# Changing a minibinder against seal leptin

The target is leptin from the harbor seal, Phoca vitulina.

Target sequence: VPIQRVQDDTKTLIKTIITRINDISPPQGVCSRPRVAGLDFIPRVQSVRTLSGMDQILATYQQILTSLQSRSVVQIANDLANLRALLRLLASAKSCPVPRARGSDTIKGLGNVLRASVHSAEVVALSRLKAALQDMLRQLDRNPGC

Starting binder sequence: LFYLMPIYLENNPPEEFLEFLQIFLKELKALRPIVKEYYKEKGLPEDELKEVMEDFKEDIKEYKEAIEMVKEIIAQ

Folding the sequences together gives this model.
């Protein structure tokens, strides 16, 4: 499969995910606060120049959204799994080293926090995920490294 | 929070914004003791724990003030 086709499909899926986040309609602006007490475990917008860094960020969000057990975000968590698969194909096409796992340990032990704050965490996570996806879209045009 | 309210109210009914703020406030209050206990068990230094708990106090105050402002807007 040509690398350009994989890159085009990756960008298309990112745009689709952003559209789905917008369709859920989180409150605009509130979620872009630099700090929300108790929700600092949700990654803030961070420019990432490598495919492995993008995968790590997506792994963290996939874990967060899956842990919320909210019907409104289950499709987005599935979309992130598909996006990570495309990033791995893109990394393979660039002869990148085998990717390592994954952000699972950074969130362990916070299930009580997520269950106490399902609505707040969902809103913050979706807004920050959208910003991260917009940055990844921009970075894919700049030929990210491994 | 307050610099974002005109943008949010321009795009959403104020009654929906009020509901959002009330949910966030309720969850912040529920989170406060849980996060405090979590960081104590992780061994966070006392001065850093105080800063975290002060952040909760400031966020709770901010949401309470925003709730009152939105209620006044709805009443007009």
């Amino acid at each position: 499969v040509p690398i350009q086709r994989v890159q085009d499909d990756t960008k298309t899926l990112i745009k689709t995910i952003i559209t789905r986040i917008n369709d859920i309609s989180p409150p605009q602006g509130v979620c872009s606060r630099p700090r929300v007490a108790g929700l600092d475990f949700i990654p803030r917008v961070q420019s990432v120049r490598t495919l492995s860094g993008m995968d790590q960020i997506l792994a963290t969000y996939q874990q967060i959204l899956t842990s919320l057990q909210s019907r409104s975000v289950v499709q987005i968590a599935n979309d992130l799994a598909n996006l990570r698969a495309l990033l791995r194909l893109l990394a393979s096409a660039k002869s990148c080293p085998v990717p390592r796992a994954r952000g699972s340990d950074t969130i362990k032990g916070l299930g009580n926090v997520l269950r106490a704050s399902v609505h707040s965490a969902e809103v913050v996570a979706l807004s920050r995920l959208k910003a991260a996806l917009q940055d990844m879209l921009r970075q894919l045009d700049r030929n990210p490294g491994c | 929070l307050f610099y974002l309210m005109p943008i949010y109210l321009e795009n959403n009914p104020p009654e929906e914004f009020l509901e959002f703020l009330q949910i966030f406030l309720k969850e912040l209050k529920a989170l406060r003791p849980i996060v405090k206990e979590y960081y104590k068990e992780k061994g966070l230094p006392e001065d850093e724990l105080k800063e975290v708990m002060e952040d909760f106090k400031e966020d709770i105050k901010e949401y309470k003030e925003a709730i009152e402002m939105v209620k006044e807007i709805i009443a007009q």

All structures and binding outcomes here are computed predictions, untested by experiment.

## Tyrosine 3 to aspartate, glutamate 27 to aspartate

Against the starting design, our first baseline, this mutant is predicted to bind worse. Neither binder can be placed reliably on leptin, so contacts cannot explain the difference. Both changes are dropped.

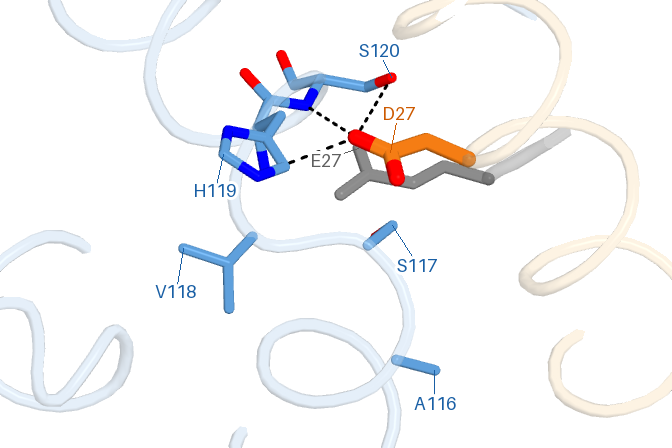
Glutamate 27 to aspartate, with the old side chain gray, the new one orange and leptin's Ala116 through Ser120 blue. Throughout, dashed lines are the polar contacts of just the one model drawn; the text counts only contacts that most of the models share.

## Leucine 4 to tyrosine, phenylalanine 20 to tryptophan

Relative to the baseline, predicted binding improves. A credible pose appears, with binder Tyr4 against leptin's Gly29 and binder Trp20 against leptin's Pro26, Pro27 and His119. Broad aromatic rings suit proline and histidine surfaces, which may explain the gain, though neither change is tested alone. This mutant becomes the baseline.

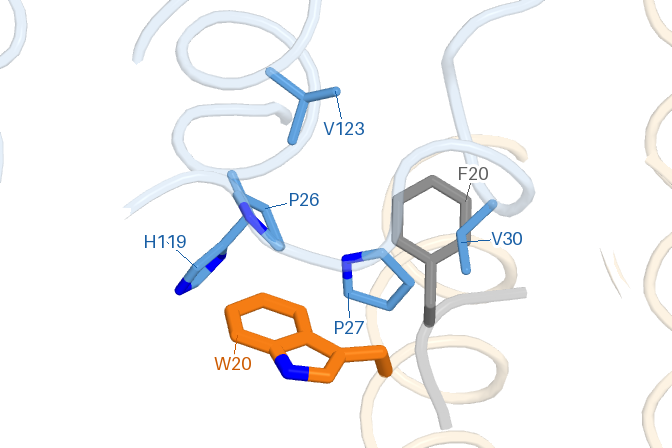
Phenylalanine 20 to tryptophan, with leptin's Pro26, Pro27 and His119.

## Proline 6 to lysine, glutamate 10 to lysine, tryptophan 20 to phenylalanine, alanine 30 to lysine

With these changes, the prediction is impaired binding, so the baseline stays. The pose becomes uncertain. Of the replaced residues, only Trp20 has substantial target contacts, making its smaller replacement a plausible cause.

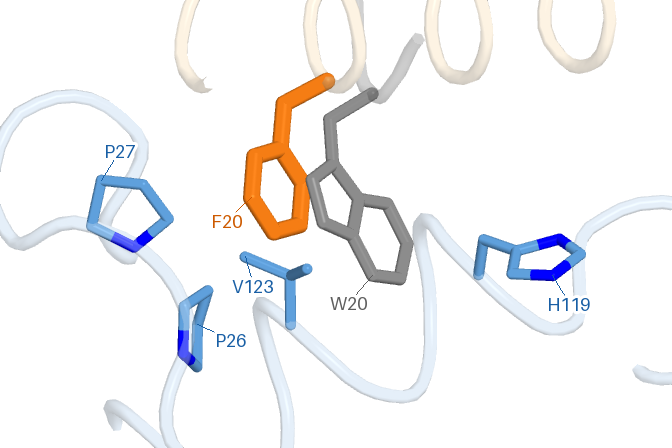
Tryptophan 20 to phenylalanine, with leptin's Pro26, Pro27, His119 and Val123.

## Leucine 1 to tyrosine, valine 35 to glutamine

This mutant is expected to grip leptin about as well as the baseline. Its Gln35 adds a hydrogen bond to the backbone of leptin's Gly38, while position 1 trades packing on leptin's Val30 for a graze of Arg33. Gains and losses may cancel, and neither change is kept.

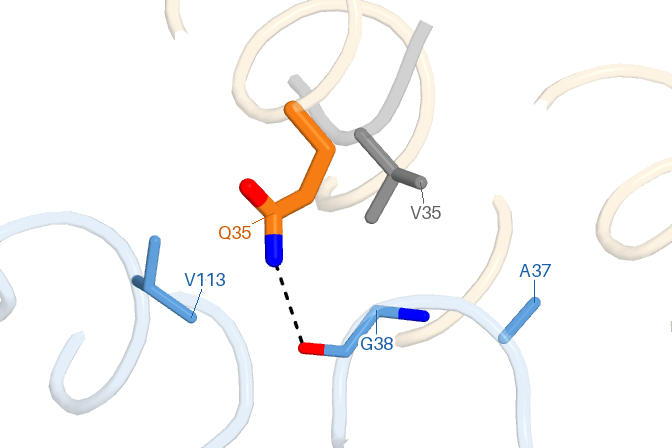
Valine 35 to glutamine, with leptin's Ala37, Gly38 and Val113.

## Leucine 1 to phenylalanine, aspartate 59 to glutamate

If these changes enter the binder, predicted binding stays about the same. Binder Glu59 preserves the negative charge and the salt bridge to leptin's Arg33, and also hydrogen-bonds to the target's Ala37 backbone. Binder Phe1 leaves leptin's Val30, but neighboring Phe2 takes over. The baseline stands.

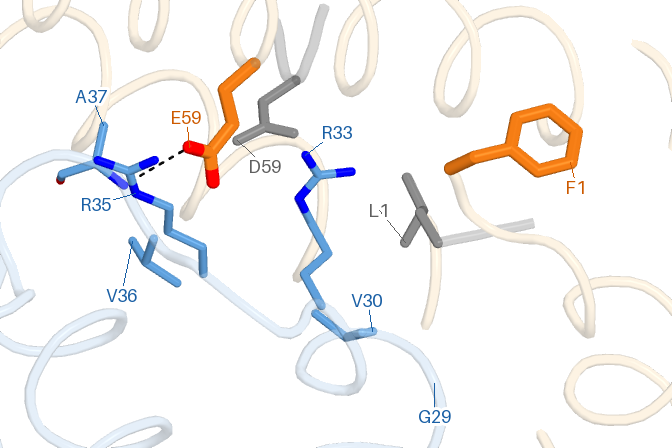
Aspartate 59 to glutamate and leucine 1 to phenylalanine, with leptin's Val30, Arg33 and Ala37.

## Glutamate 27 to histidine, isoleucine 34 to threonine

The computed verdict is a large loss, and the mutant, which has no dependable pose, is discarded. In the baseline, Glu27 hydrogen-bonds to the backbone and side chains of leptin's His119 and Ser120, whereas binder Ile34 only brushes the target. Histidine probably cannot replace a carboxylate that accepts several hydrogen bonds at once.

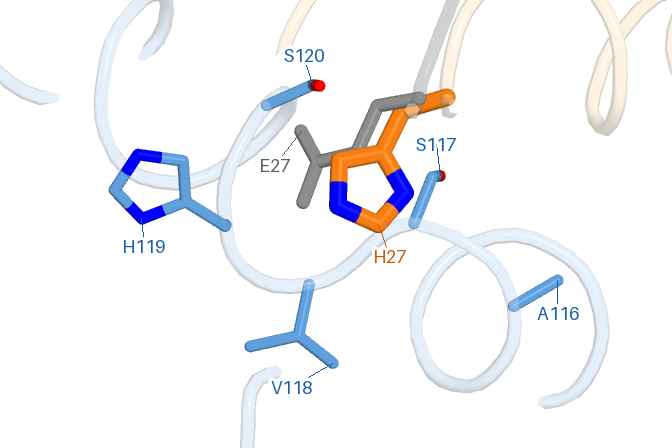
Glutamate 27 to histidine, with leptin's Ser117, His119 and Ser120.

## Tyrosine 38 to leucine, lysine 50 to glutamate

Against the baseline, this mutant is predicted to bind better. Neither position touches leptin consistently, before or after. Binder Asp59 gains a hydrogen bond to the backbone of leptin's Ala37 while some packing elsewhere disappears, so the benefit seems indirect. Both changes carry forward.

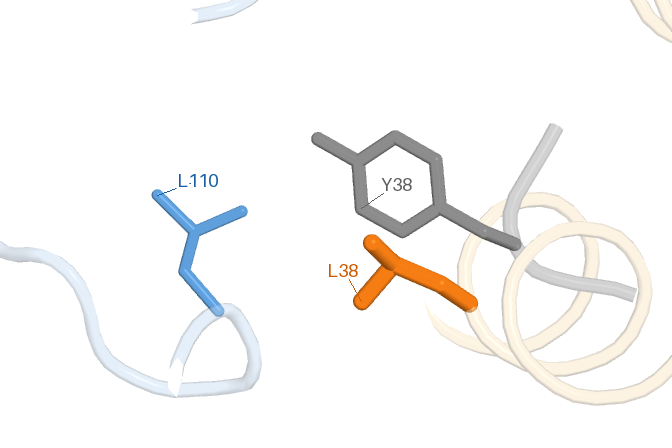
Tyrosine 38 to leucine, with leptin's Leu110.

## Leucine 31 to tyrosine, glutamate 62 to asparagine

Predicted binding deteriorates sharply relative to the baseline, which stays. There, binder Leu31 rests on leptin's Val113 and Ser117, and binder Glu62 forms a salt bridge with leptin's Arg33. The mutant has no reliable placement, perhaps because tyrosine is too bulky, asparagine lacks the charge, or both.

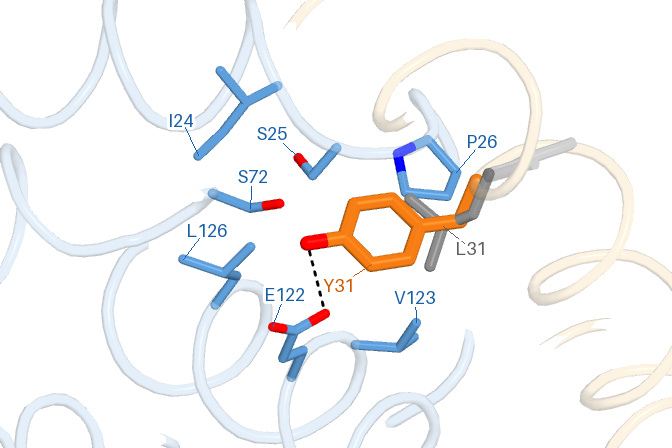
Leucine 31 to tyrosine, with the old binder overlaid on the new pose and leptin's Ile24, Pro26 and Val123 shown.

## Tyrosine 8 to valine, glutamate 51 to leucine

With this pair introduced, the prediction is impairment. Binder position 8 shifts from leptin's Pro27 to Gly29, and position 51 loses its salt bridge to leptin's Arg35. Giving up ring packing or a charge pair could each be costly. Neither change is kept.

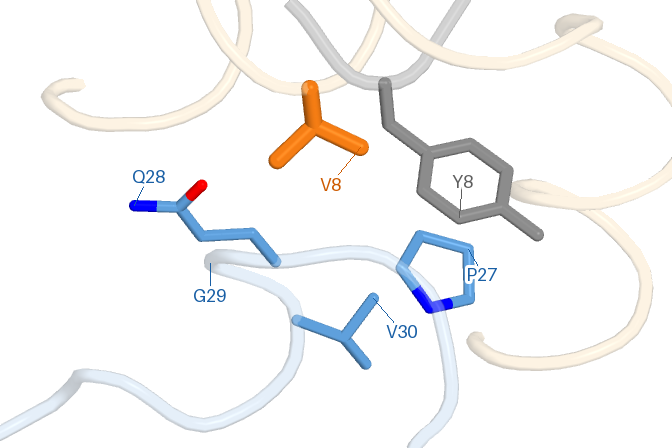
Tyrosine 8 to valine, with leptin's Pro27 through Val30.

## Tryptophan 20 to phenylalanine, lysine 42 to glutamine, glutamate 54 to asparagine, glutamate 58 to aspartate

This mutant is expected to grip leptin less well and is set aside. Where binder Trp20 spans leptin's Pro26, Pro27 and His119, phenylalanine reaches only Pro27. The other changed positions have little or no target contact, so suspicion again falls on the smaller ring.

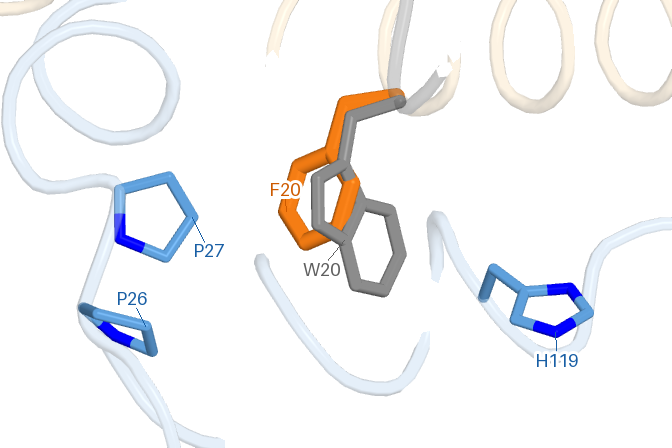
Tryptophan 20 to phenylalanine, with leptin's Pro26, Pro27 and His119.

## Tyrosine 4 to glycine, glutamine 22 to lysine, phenylalanine 24 to glutamate, glutamate 50 to lysine

If these changes are made, binding is predicted to weaken greatly. Baseline Phe24 sits against leptin's Val30, His119, Ser120 and Val123, a partly hydrophobic patch where burying a charge is probably expensive. Glycine also removes binder Tyr4's packing and may loosen its helix. No convincing pose remains, and the baseline holds.

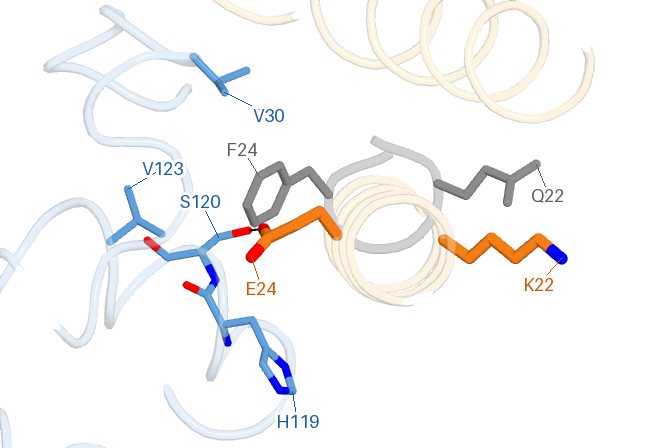
Phenylalanine 24 to glutamate and glutamine 22 to lysine, with leptin's Val30, His119, Ser120 and Val123.

## Tyrosine 4 to leucine, aspartate 59 to asparagine

The computed verdict is neutral. Binder Leu4 still covers leptin's Gly29, with Val30 replacing Ser32 as its other partner. Binder Asn59 holds leptin's Arg33 through a hydrogen bond in place of a salt bridge. Each appears an adequate substitute, but the baseline is retained.

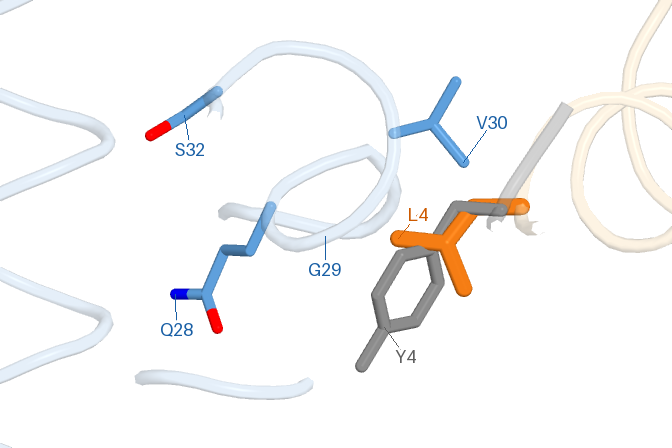
Tyrosine 4 to leucine, with leptin's Gly29, Val30 and Ser32.

## Leucine 1 to isoleucine, glutamate 27 to isoleucine, glutamate 62 to glutamine, tyrosine 63 to tryptophan

Against the baseline, modelled binding is far worse, and the changes are dropped. Isoleucine's side chain cannot make binder Glu27's hydrogen bonds to leptin's Val118, His119 and Ser120, and glutamine cannot form a salt bridge with leptin's Arg33. Either loss could explain why the pose becomes unreliable.

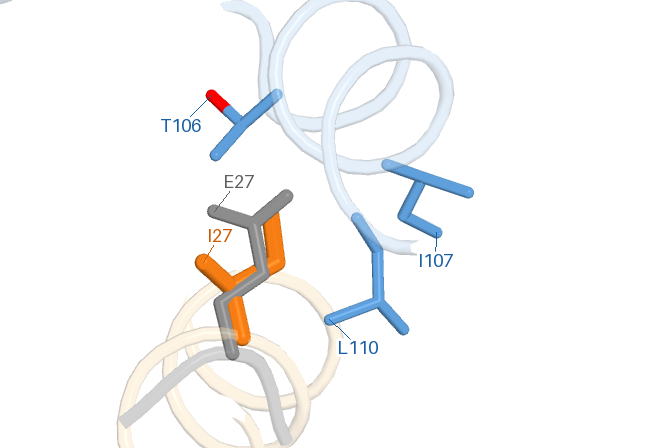
Glutamate 27 to isoleucine, with the old binder overlaid on the new pose and leptin's Thr106, Ile107 and Leu110 shown.

## Tyrosine 4 to glutamine, alanine 30 to methionine

Relative to the baseline, predicted binding deteriorates. Binder position 4 exchanges packing on leptin's Gly29 and Ser32 for a hydrogen bond to the Ser32 backbone, while binder Met30 merely skims leptin's Ala116. Position 4 may prefer the hydrophobic surface of tyrosine or leucine. Neither change is kept.

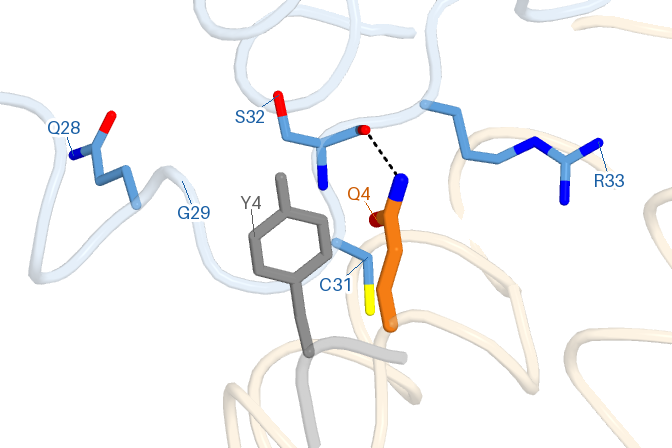
Tyrosine 4 to glutamine, with leptin's Gly29, Cys31 and Ser32.

## Proline 6 to lysine, phenylalanine 24 to glutamate, isoleucine 34 to lysine, glutamate 62 to isoleucine

With these changes, the prediction is severe impairment, and the baseline stays. Charges replace the binder's hydrophobic Phe24 and Ile34, and its Glu62 salt bridge to leptin's Arg33 becomes impossible. Any of these might account for the lack of a trustworthy pose.

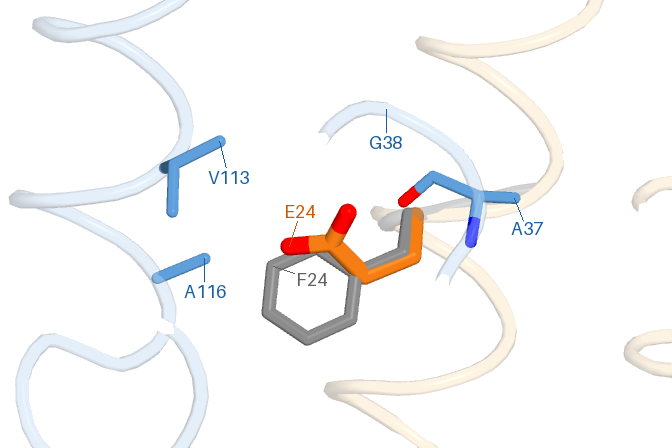
Phenylalanine 24 to glutamate, with the old binder overlaid on the new pose and leptin's Ala37, Gly38, Val113 and Ala116 shown.

## Glutamate 27 to arginine, aspartate 55 to tyrosine

This mutant is expected to grip leptin far more weakly and is discarded. Its placement is uncertain. Arginine donates hydrogen bonds where binder Glu27 accepts them, a likely mismatch with leptin's backbone amides. Tyrosine also removes the charge that pairs binder Asp55 with leptin's Arg35.

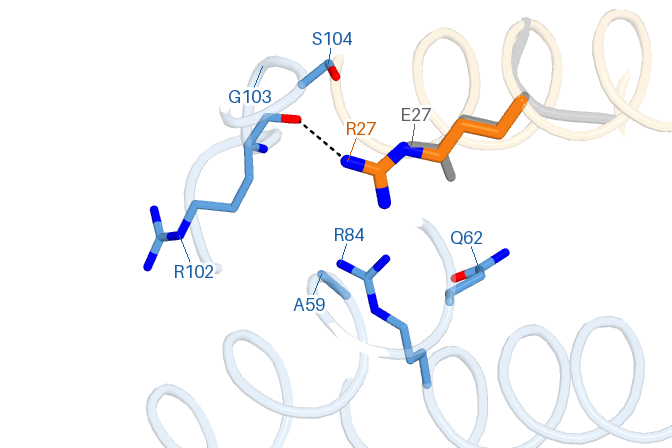
Glutamate 27 to arginine, with the old binder overlaid on the new pose and leptin's Gln62, Arg84 and Arg102 shown.

## Isoleucine 23 to alanine, phenylalanine 24 to asparagine, aspartate 55 to glutamate, aspartate 59 to valine

If these changes enter the binder, predicted binding weakens greatly. The baseline's Ile23 and Phe24 both lean on leptin's His119, and its Asp59 pairs with leptin's Arg33. Losing hydrophobic surface and charge together may be why no clear pose emerges. The baseline stands.

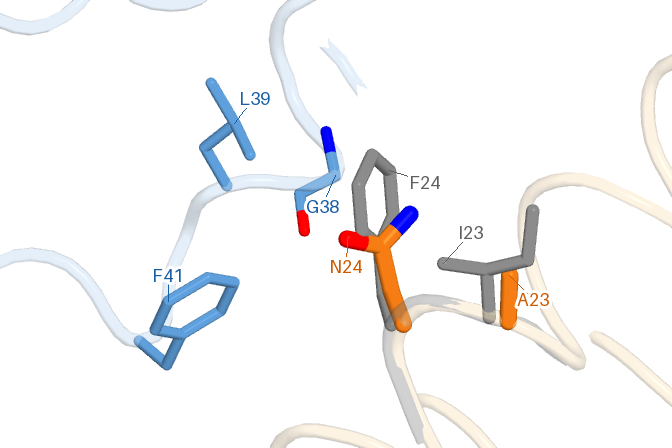
Phenylalanine 24 to asparagine and isoleucine 23 to alanine, with the old binder overlaid on the new pose and leptin's Gly38, Leu39 and Phe41 shown.

## Glutamate 10 to lysine, leucine 28 to alanine, glutamate 58 to aspartate, methionine 69 to isoleucine

The computed verdict is a large gain, and all four changes are kept. Baseline Leu28 only grazes leptin's Ala37, and none of the new side chains contacts the target steadily. Elsewhere, binder Tyr63 gains a hydrogen bond to leptin's Arg33, and binder Phe24 leaves leptin's His119. The helices may settle differently, but the contacts do not explain so large a gain.

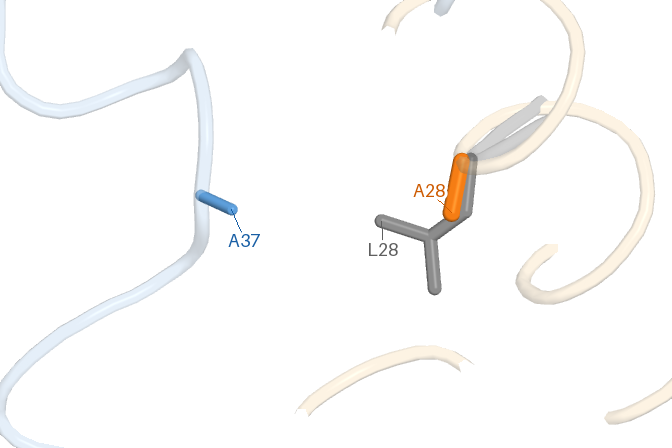
Leucine 28 to alanine, with leptin's Ala37.

## The resulting design

This last mutant is the best overall. It is predicted to bind far better than the start, with moderate confidence in its interface.

Final binder sequence: LFYYMPIYLKNNPPEEFLEWLQIFLKEAKALRPIVKELYKEKGLPEDELEEVMEDFKDDIKEYKEAIEIVKEIIAQ

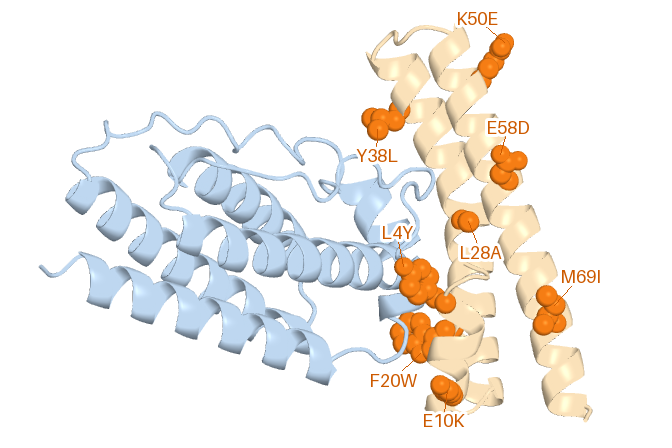
The final complex, with leptin pale blue, the binder pale orange and side chains that differ from the start as orange spheres.

## What leptin wants from a binder

Every mutant combines changes, so preferences at single positions are inferences. On the binder's second helix, the predictions favor glutamate at 27 to hydrogen-bond with leptin's His119 and Ser120, and tryptophan at 20 to cover leptin's Pro27 and His119. Hydrophobic Ile23, Phe24, Leu31 and Ile34 complete that face of the binder. On its first helix, they favor tyrosine or leucine at 4 and tyrosine at 8.

On the third helix, they favor acidic side chains facing leptin's arginines: binder Asp55 for Arg35, and binder Asp59 and Glu62 for Arg33, joined by a hydrogen bond from binder Tyr63. Position 59 appears to tolerate glutamate or asparagine. Changes outside the direct contacts can also improve predicted binding.

The predictions argue against replacing the binder's Glu27, shrinking Trp20, making position 24 polar, enlarging Leu31 or removing the charge at 62.